Interviewer: The target is an integron gene cassette protein from Xanthomonas cannabis, or possibly one domain of it: MFATLRRLLGRKKITMVHPTLGELEFDQDDGVWGTVQTEPIYHGGIPGCDSGPDSDRVNEVINRLVNMDSYWVACSEDLLYIASTSASFPQTNNPKDIFRVTALSLYPNYWEVCFETHTQYKWLYVGMQFEGEELVSNTISR

The starting design is a 72-residue minibinder: MSEKEKALKEFLEQFAEELILSLKLFIRRRKKKGDFDIARLGTSKAFKKFLKRNFRKFRKKFRKFLRDLESQ

Folding the sequences together gives this model.
């Protein structure tokens, strides 16, 4: 109870500047670092502790970002299917017409690439969850 | 029903709809791999992971919803 109230009422923000990723902020609820900058597209998360992100996980994030085209291919069918459940989105064969990548997060036994609809469309969030190179599950928010 | 109770009901109904769609996709992916058996779903490690990962997102979303509701 008391620790939860302290977290809500005045907890110091924990930040750092990473030479490759720029300014990062620590998310204590998830135990991950993420970029402070909301533009450009990525708000990736990197596991670590309040003293900094794990360096091997930083390298993993960078590698996943470099290979993002393959993850777009892996997610394409499901992204288009999810979009098709709503009349709010155009019919298309290209998920990039509807979605942009907004985040990448590394968890202990899986990692996630997050997609959000472009701002001209009704908001739709899809978290696509991978074990290694395999898409295994997802979350949806609207 | 109060305004806040209506908001909570809508939030929960929306989450349920989102979860059902995610579950349909989870099942479709498992069936494509030949890995789906509804009789063993309760002991499936993959299904337990699916639930855990979706409820992780729910908890974050629900905490935000409650904070937003209290600030009104």
């Amino acid at each position: 109870m008391f620790a939860t109230l302290r977290r809500l009422l005045g907890r110091k923000k924990i930040t750092m500047v990473h030479p490759t990723l720029g300014e990062l902020e620590f998310d204590q609820d998830d135990g991950v670092w993420g970029t402070v900058q909301t533009e450009p597209i990525y708000h990736g998360g990197i596991p670590g502790c309040d003293s900094g992100p794990d360096s091997d996980r930083v390298n993993e994030v960078i590698n996943r970002l470099v290979n993002m085209d393959s993850y777009w291919v892996a997610c394409s069918e499901d992204l288009l299917y999810i979009a098709s459940t709503s009349a709010s989105f155009p019919q298309t064969n290209n998920p990039k017409d509807i979605f942009r990548v907004t985040a990448l997060s590394l968890y202990p036994n899986y990692w996630e690439v997050c997609f959000e609809t472009h701002t001209q469309y009704k908001w739709l969030y899809v978290g696509m969850q991978f074990e290694g190179e395999e898409l295994v599950s997802n979350t949806i928010s609207r | 029903m109060s305004e806040k109770e209506k908001a909570l009901k809508e939030f929960l109904e929306q989450f349920a709809e989102e979860l059902i769609l995610s579950l349909k996709l989870f099942i479709r992916r498992r069936k494509k791999k030949g890995d789906f058996d509804i009789a063993r779903l309760g002991t499936s490690k993959a299904f337990k992971k699916f639930l855990k990962r979706n409820f992780r997102k729910f908890r974050k979303k629900f905490r935000k919803f409650l904070r937003d509701l209290e600030s009104q």

Where do they meet?

Designer: The binder's first helix lies against a target helix bearing Glu77, Asp78, Tyr81 and Ile82, and along the target's final stretch, Glu134 to Arg142. Its third helix faces strands carrying Tyr107, Tyr110, Tyr125 and Glu131. Contacts numbered 77 and above belong to the target, lower ones to the binder. All structures and outcomes here are model predictions, plausible but unverified by measurement.

Interviewer: What does phenylalanine 26 to isoleucine do in the binder's first helix?

Designer: It is expected to reduce affinity sharply. Phe26 only grazes Val136, whereas isoleucine rests against Ser137, and Arg29 loses its hold on Ser137 and Asn138. The branched side chain may disturb its neighbours, though the contacts hardly explain so large a drop.

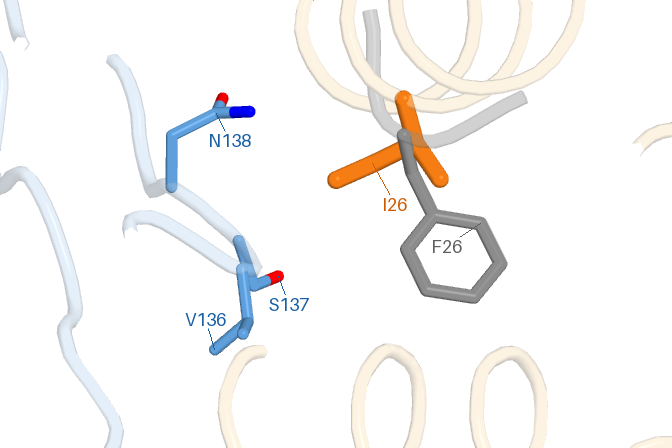
Phenylalanine 26 to isoleucine near Val136, Ser137 and Asn138, with the old side chain gray, the new one orange and target residues blue. Only one of the repeated predictions is pictured each time, with dashes for its possible hydrogen bonds; only those that persist from model to model count as bonds in the text.

Interviewer: And serine 22 to asparagine, one turn earlier?

Designer: This mutant is expected to be a much weaker binder. Serine hydrogen-bonds to Asn138; asparagine reaches Thr139 and the Ile140 backbone instead, while Asn54 loses its bond to the Asn138 backbone. A larger residue probably crowds this spot.

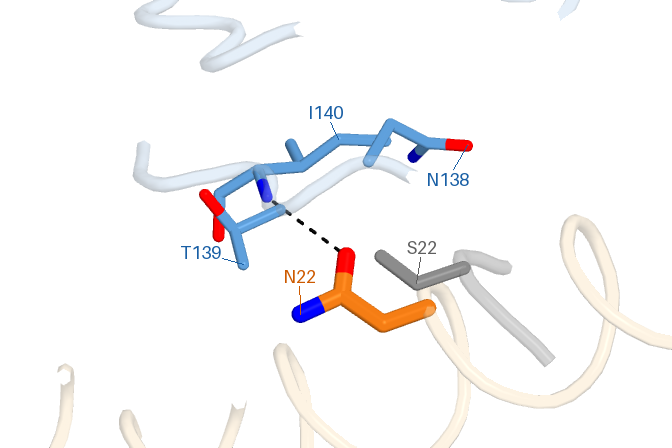
Serine 22 to asparagine, with Asn138, Thr139 and Ile140.

Interviewer: What about glutamate 18 to lysine in the first helix, with arginine 53 to methionine in the third?

Designer: The predicted effect is strongly negative. Glu18 lay along Ile140 to Arg142, and Arg53 formed a salt bridge with Glu131. The mutant has no reliable placement on the target, so neither replacement can be singled out.

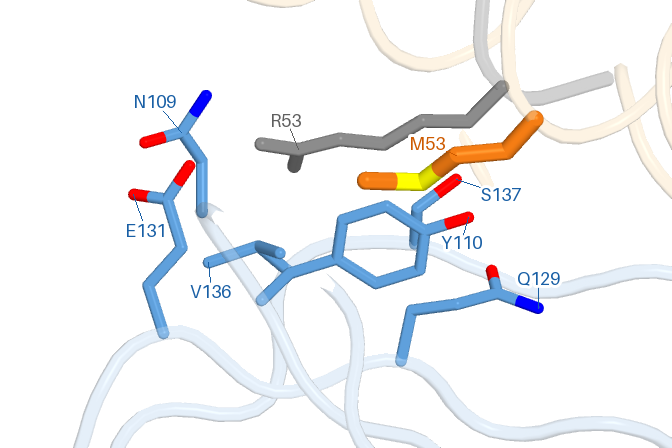
Arginine 53 to methionine, with Tyr110, Gln129 and Glu131.

Interviewer: Suppose we pair serine 22 to alanine with arginine 53 to isoleucine?

Designer: That ranks lower. Alanine gives up serine's hydrogen bond, and isoleucine keeps touching Tyr110 and Gln129 but cannot pair with Glu131. The binder also shifts, pulling Gln14 and Glu18 from some of their contacts at the target's tail. The starting design stays the current lead.

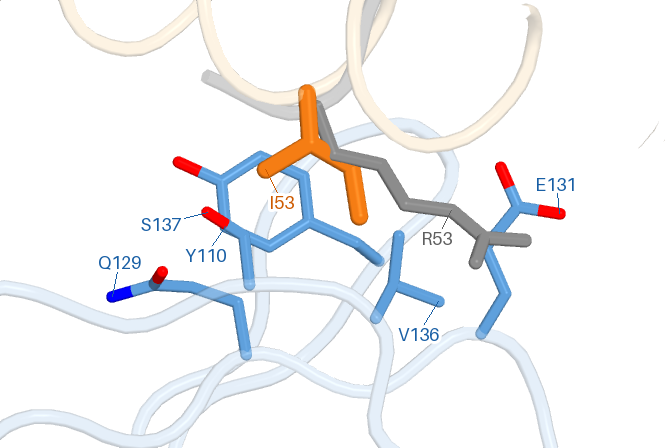
Arginine 53 to isoleucine near Tyr110, Gln129 and Val136, with the old binder laid onto the new pose.

Interviewer: How does lysine 57 to histidine fare, in the third helix?

Designer: It is expected to enhance affinity, and becomes the current lead. Lysine had a salt bridge with Glu112 and a hydrogen bond to Tyr125. Histidine lies against Tyr125 and Thr139 and bonds to the Ile140 backbone. A compact ring that both packs and hydrogen-bonds seems worth more here than the charge.

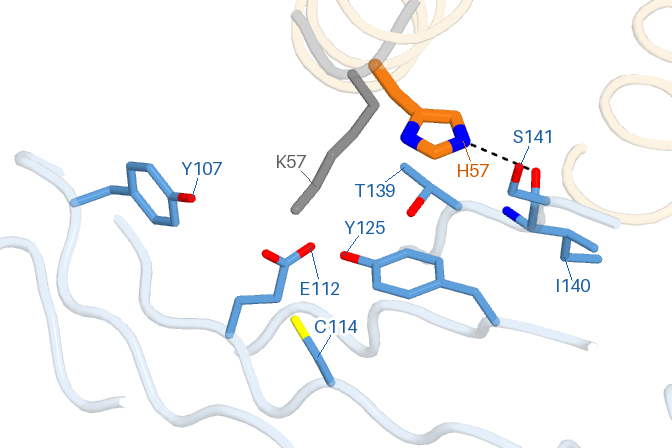
Lysine 57 to histidine, with Glu112, Tyr125, Thr139 and Ile140.

Interviewer: With His57 in place, what of serine 22 to glutamate plus phenylalanine 26 to glutamate?

Designer: The pair is predicted to be highly deleterious. Glu22 trades the Asn138 bond for the Ile140 backbone, and Glu26 bonds to Ser137. As with Asn22, Asn54 loses its backbone bond. Crowding or partly buried charge could be responsible.

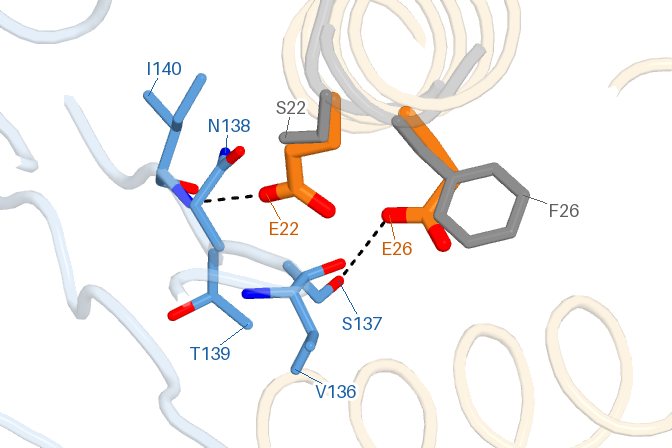
Serine 22 to glutamate and phenylalanine 26 to glutamate, along Val136 to Ile140.

Interviewer: And arginine 53 to isoleucine with arginine 56 to lysine, both in the third helix?

Designer: These are predicted to be neutral and are not kept. Ile53 retains Tyr110 and Gln129 without the salt bridge, and Lys56 drops arginine's hydrogen bond to Tyr110. Lys49 gains contacts with Asn109 and Glu131, which may compensate.

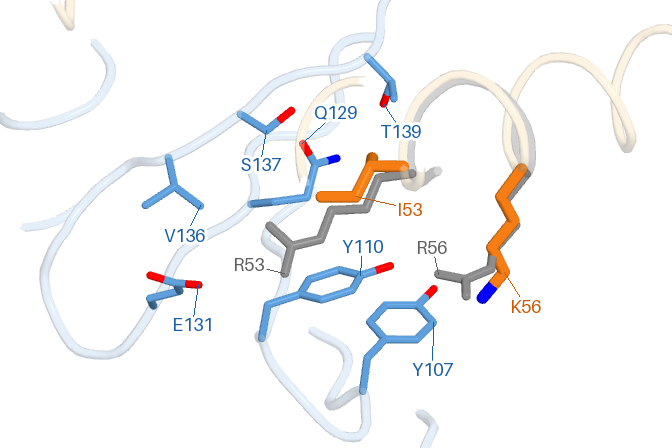
Arginine 53 to isoleucine and arginine 56 to lysine, with Tyr107, Tyr110, Gln129 and Glu131.

Interviewer: Back in the first helix, what about glutamate 18 to leucine with arginine 28 to isoleucine?

Designer: Predicted affinity is essentially unchanged, so the current lead stands. Leu18 loses the bond to the Arg142 backbone but adds Leu124. Ile28 exchanges salt bridges with Glu77 and Asp78 for contact with Tyr81. Nonpolar packing may offset the polar losses.

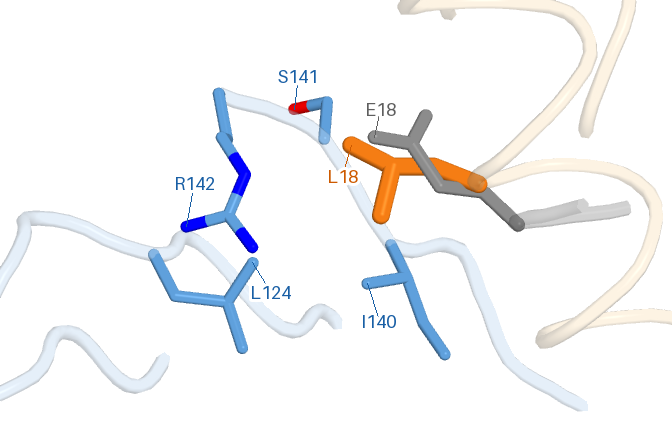
Glutamate 18 to leucine, with Leu124, Ile140, Ser141 and Arg142.

Interviewer: Arginine 29 to leucine, by itself?

Designer: It ranks about level and is left behind. Leucine still covers Leu135 and Ser137, but lacks arginine's Asp78 salt bridge and Asn138 hydrogen bond. Ser22 bonds more extensively to Asn138, perhaps making up the difference.

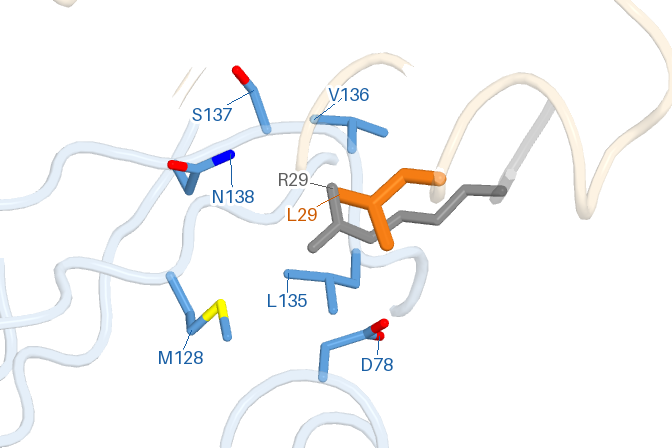
Arginine 29 to leucine, with Asp78, Leu135, Ser137 and Asn138.

Interviewer: What happens with leucine 25 to tyrosine and lysine 33 to glutamine, on the same helix?

Designer: The mutant is expected to be a far weaker binder. Leu25 nestled against Asp78, Tyr81 and Ile82; tyrosine extends to Thr85 and Ile140, and Leu21 loses Tyr81. Gln33 gives up the Glu134 salt bridge. Either excess bulk or lost charge might outweigh tyrosine's new hydrogen bond to Thr85.

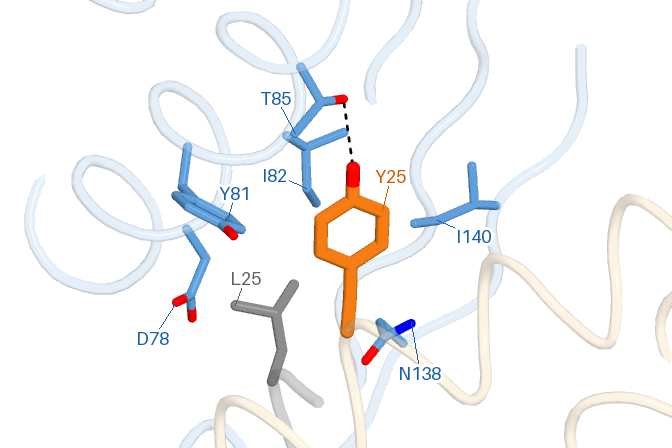
Leucine 25 to tyrosine, with Tyr81, Ile82, Thr85 and Ile140.

Interviewer: And glutamate 18 to arginine alongside arginine 29 to threonine?

Designer: Together they are expected to reduce affinity greatly. Arg18 stays against the tail but loses the backbone bond and brings positive charge toward Arg142. Short Thr29 touches Val136 in place of arginine's partners, including Asp78 and Leu135. Both could contribute.

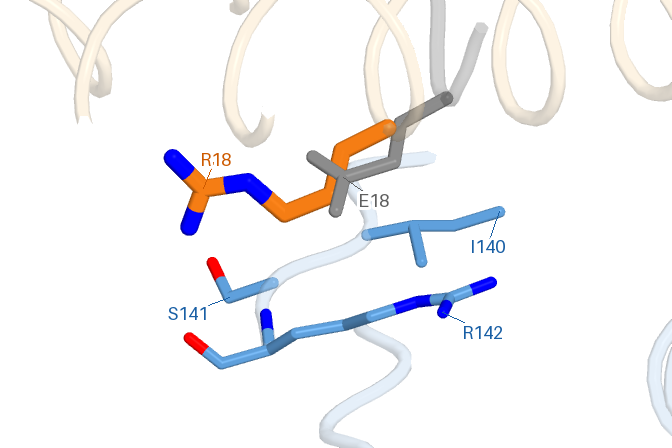
Glutamate 18 to arginine, with Ile140, Ser141 and Arg142.

Interviewer: What about serine 22 to alanine with arginine 56 to phenylalanine?

Designer: The predicted effect is positive, and this becomes the current lead. Ala22 bonds to Asn138 through its backbone and tucks against Ile140. Phe56 swaps a hydrogen bond to Tyr110 for packing on Tyr107. A small residue in a tight space and a ring against a ring both make sense, but their shares cannot be separated.

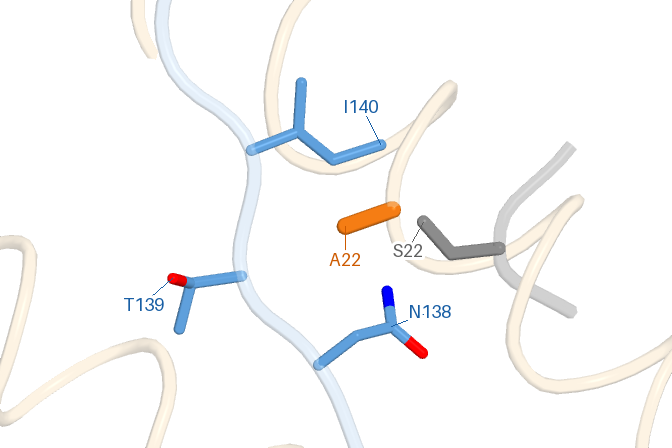
Serine 22 to alanine, with Asn138, Thr139 and Ile140.

Interviewer: Building on that, arginine 67 to lysine, late in the third helix?

Designer: It is predicted to be neutral and is not adopted. Neither side chain makes lasting contact with the target, and the charge is conserved.

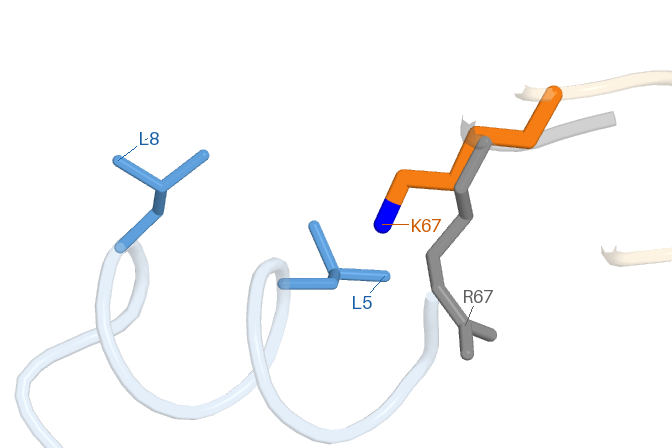
Arginine 67 to lysine, with the target's Leu5 and Leu8.

Interviewer: How about arginine 29 to lysine with lysine 32 to alanine?

Designer: That is expected to be a weaker binder. Lys29 keeps the Asp78 salt bridge but not the Asn138 bond, and Ala32 loses Glu77 entirely. Ala22 and Leu25 also let go of Asn138, suggesting a looser seat for the first helix.

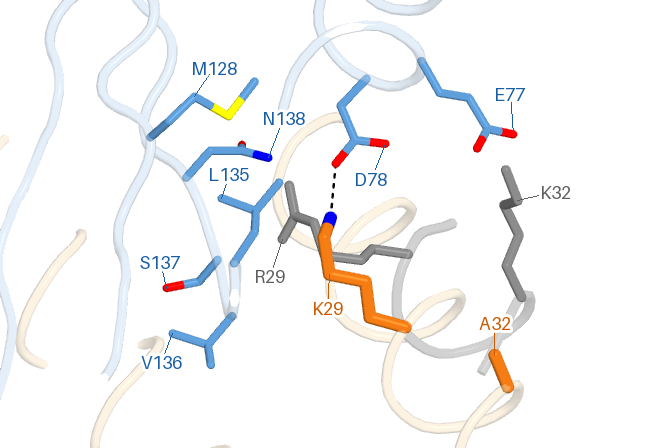
Arginine 29 to lysine and lysine 32 to alanine, with Glu77, Asp78, Leu135 and Asn138.

Interviewer: And arginine 29 to histidine with arginine 53 to lysine?

Designer: This mutant ranks lower than the current lead. His29 hydrogen-bonds to Asp78 and the Leu135 backbone, while Lys53 stays on Tyr110 and Gln129. Neither preserves arginine's salt bridge. Such losses were tolerated separately in earlier mutants, so their combination may be the cost.

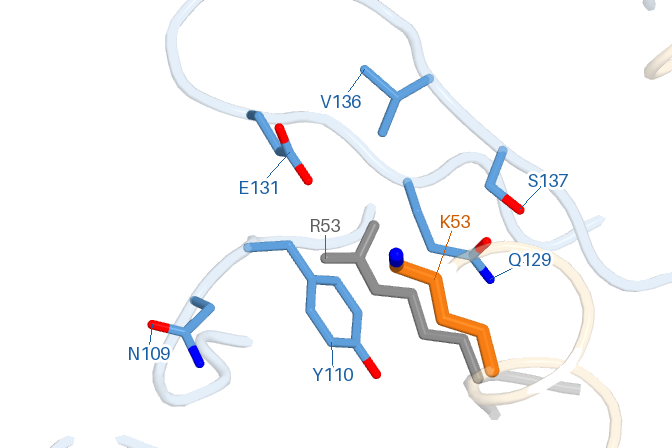
Arginine 53 to lysine, with Tyr110, Gln129, Glu131 and Ser137.

Interviewer: What of leucine 66 to alanine and arginine 67 to glutamate, near the binder's end?

Designer: The predicted effect is negligible, and the current lead stays. Neither position engages the target steadily before or after, which probably explains why even a charge reversal passes.

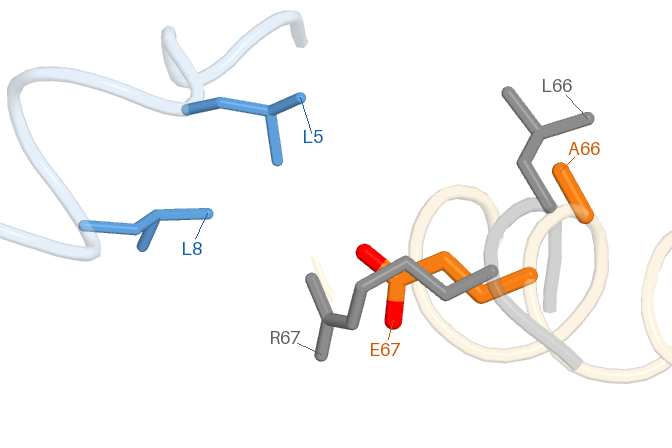
Leucine 66 to alanine and arginine 67 to glutamate, with the target's Leu5 and Leu8.

Interviewer: Glutamate 18 to arginine, this time with lysine 33 to methionine?

Designer: This is predicted to be deleterious. Arg18 sits close to the like-charged Arg142, and both it and Gln14 lack the former bonds to that residue's backbone. Met33 touches Glu134 without lysine's salt bridge. Charge pairing appears poorer at both positions.

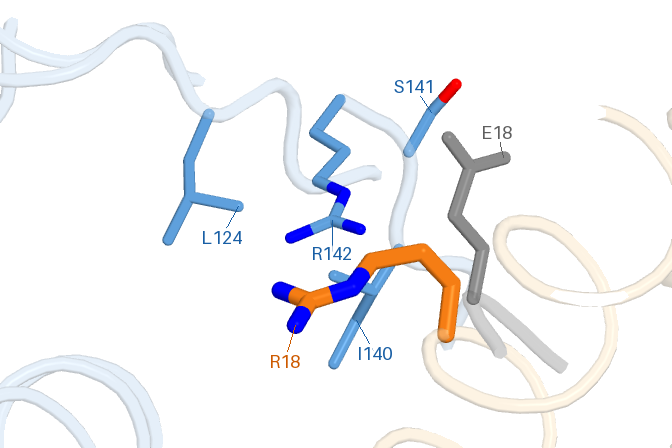
Glutamate 18 to arginine, with Leu124, Ile140, Ser141 and Arg142.

Interviewer: And lysine 24 to glutamate, in the first helix?

Designer: It ranks about the same and is not carried forward. Lysine had no stable partner on the target, while glutamate touches and hydrogen-bonds to Tyr81. An exposed bond like this may gain little over bonding to water.

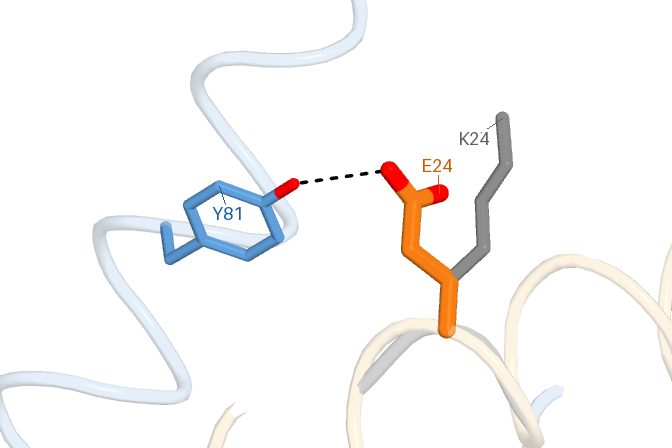
Lysine 24 to glutamate, with Tyr81.

Interviewer: Which design comes out best overall?

Designer: The one combining serine 22 to alanine, arginine 56 to phenylalanine and lysine 57 to histidine. It has a confidently modelled interface and is expected to be a much stronger binder than the starting design: MSEKEKALKEFLEQFAEELILALKLFIRRRKKKGDFDIARLGTSKAFKKFLKRNFFHFRKKFRKFLRDLESQ

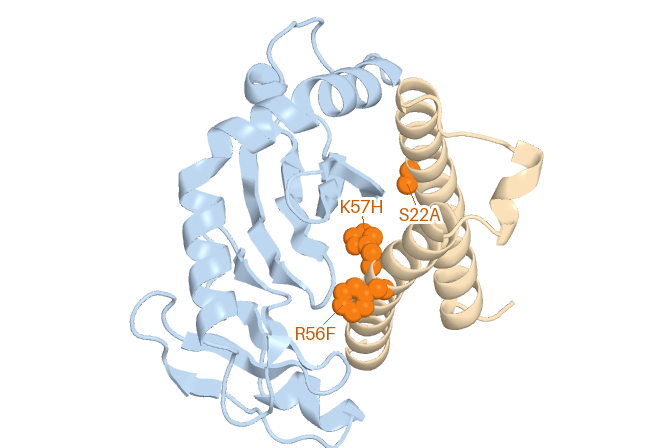
The final complex, target pale blue and binder pale orange, with side chains that differ from the start as orange spheres.

Interviewer: So what does this target want from a binder?

Designer: The predictions favor a first helix with Leu21 and Leu25 against the Tyr81, Ile82 and Ile140 surface, a small residue at 22 beside Asn138, and phenylalanine retained at 26. Around these, Glu18 meets the tail, and positive residues at 28, 29, 32 and 33 face Glu77, Asp78 and Glu134, although packing can stand in for some salt bridges. In the third helix, they favor histidine at 57 against Tyr125 and Thr139, Asn54 bonded to the Asn138 backbone, and possibly an aromatic ring at 56 against Tyr107. Arg53 pairs with Glu131 but is not indispensable, and positions 24, 66 and 67 look tolerant.

They disfavor isoleucine at 26 and asparagine at 22. On evidence from paired replacements only, they also argue against glutamate at 22 or 26, positive charge at 18, tyrosine at 25 and removing the charge at 32 or 33.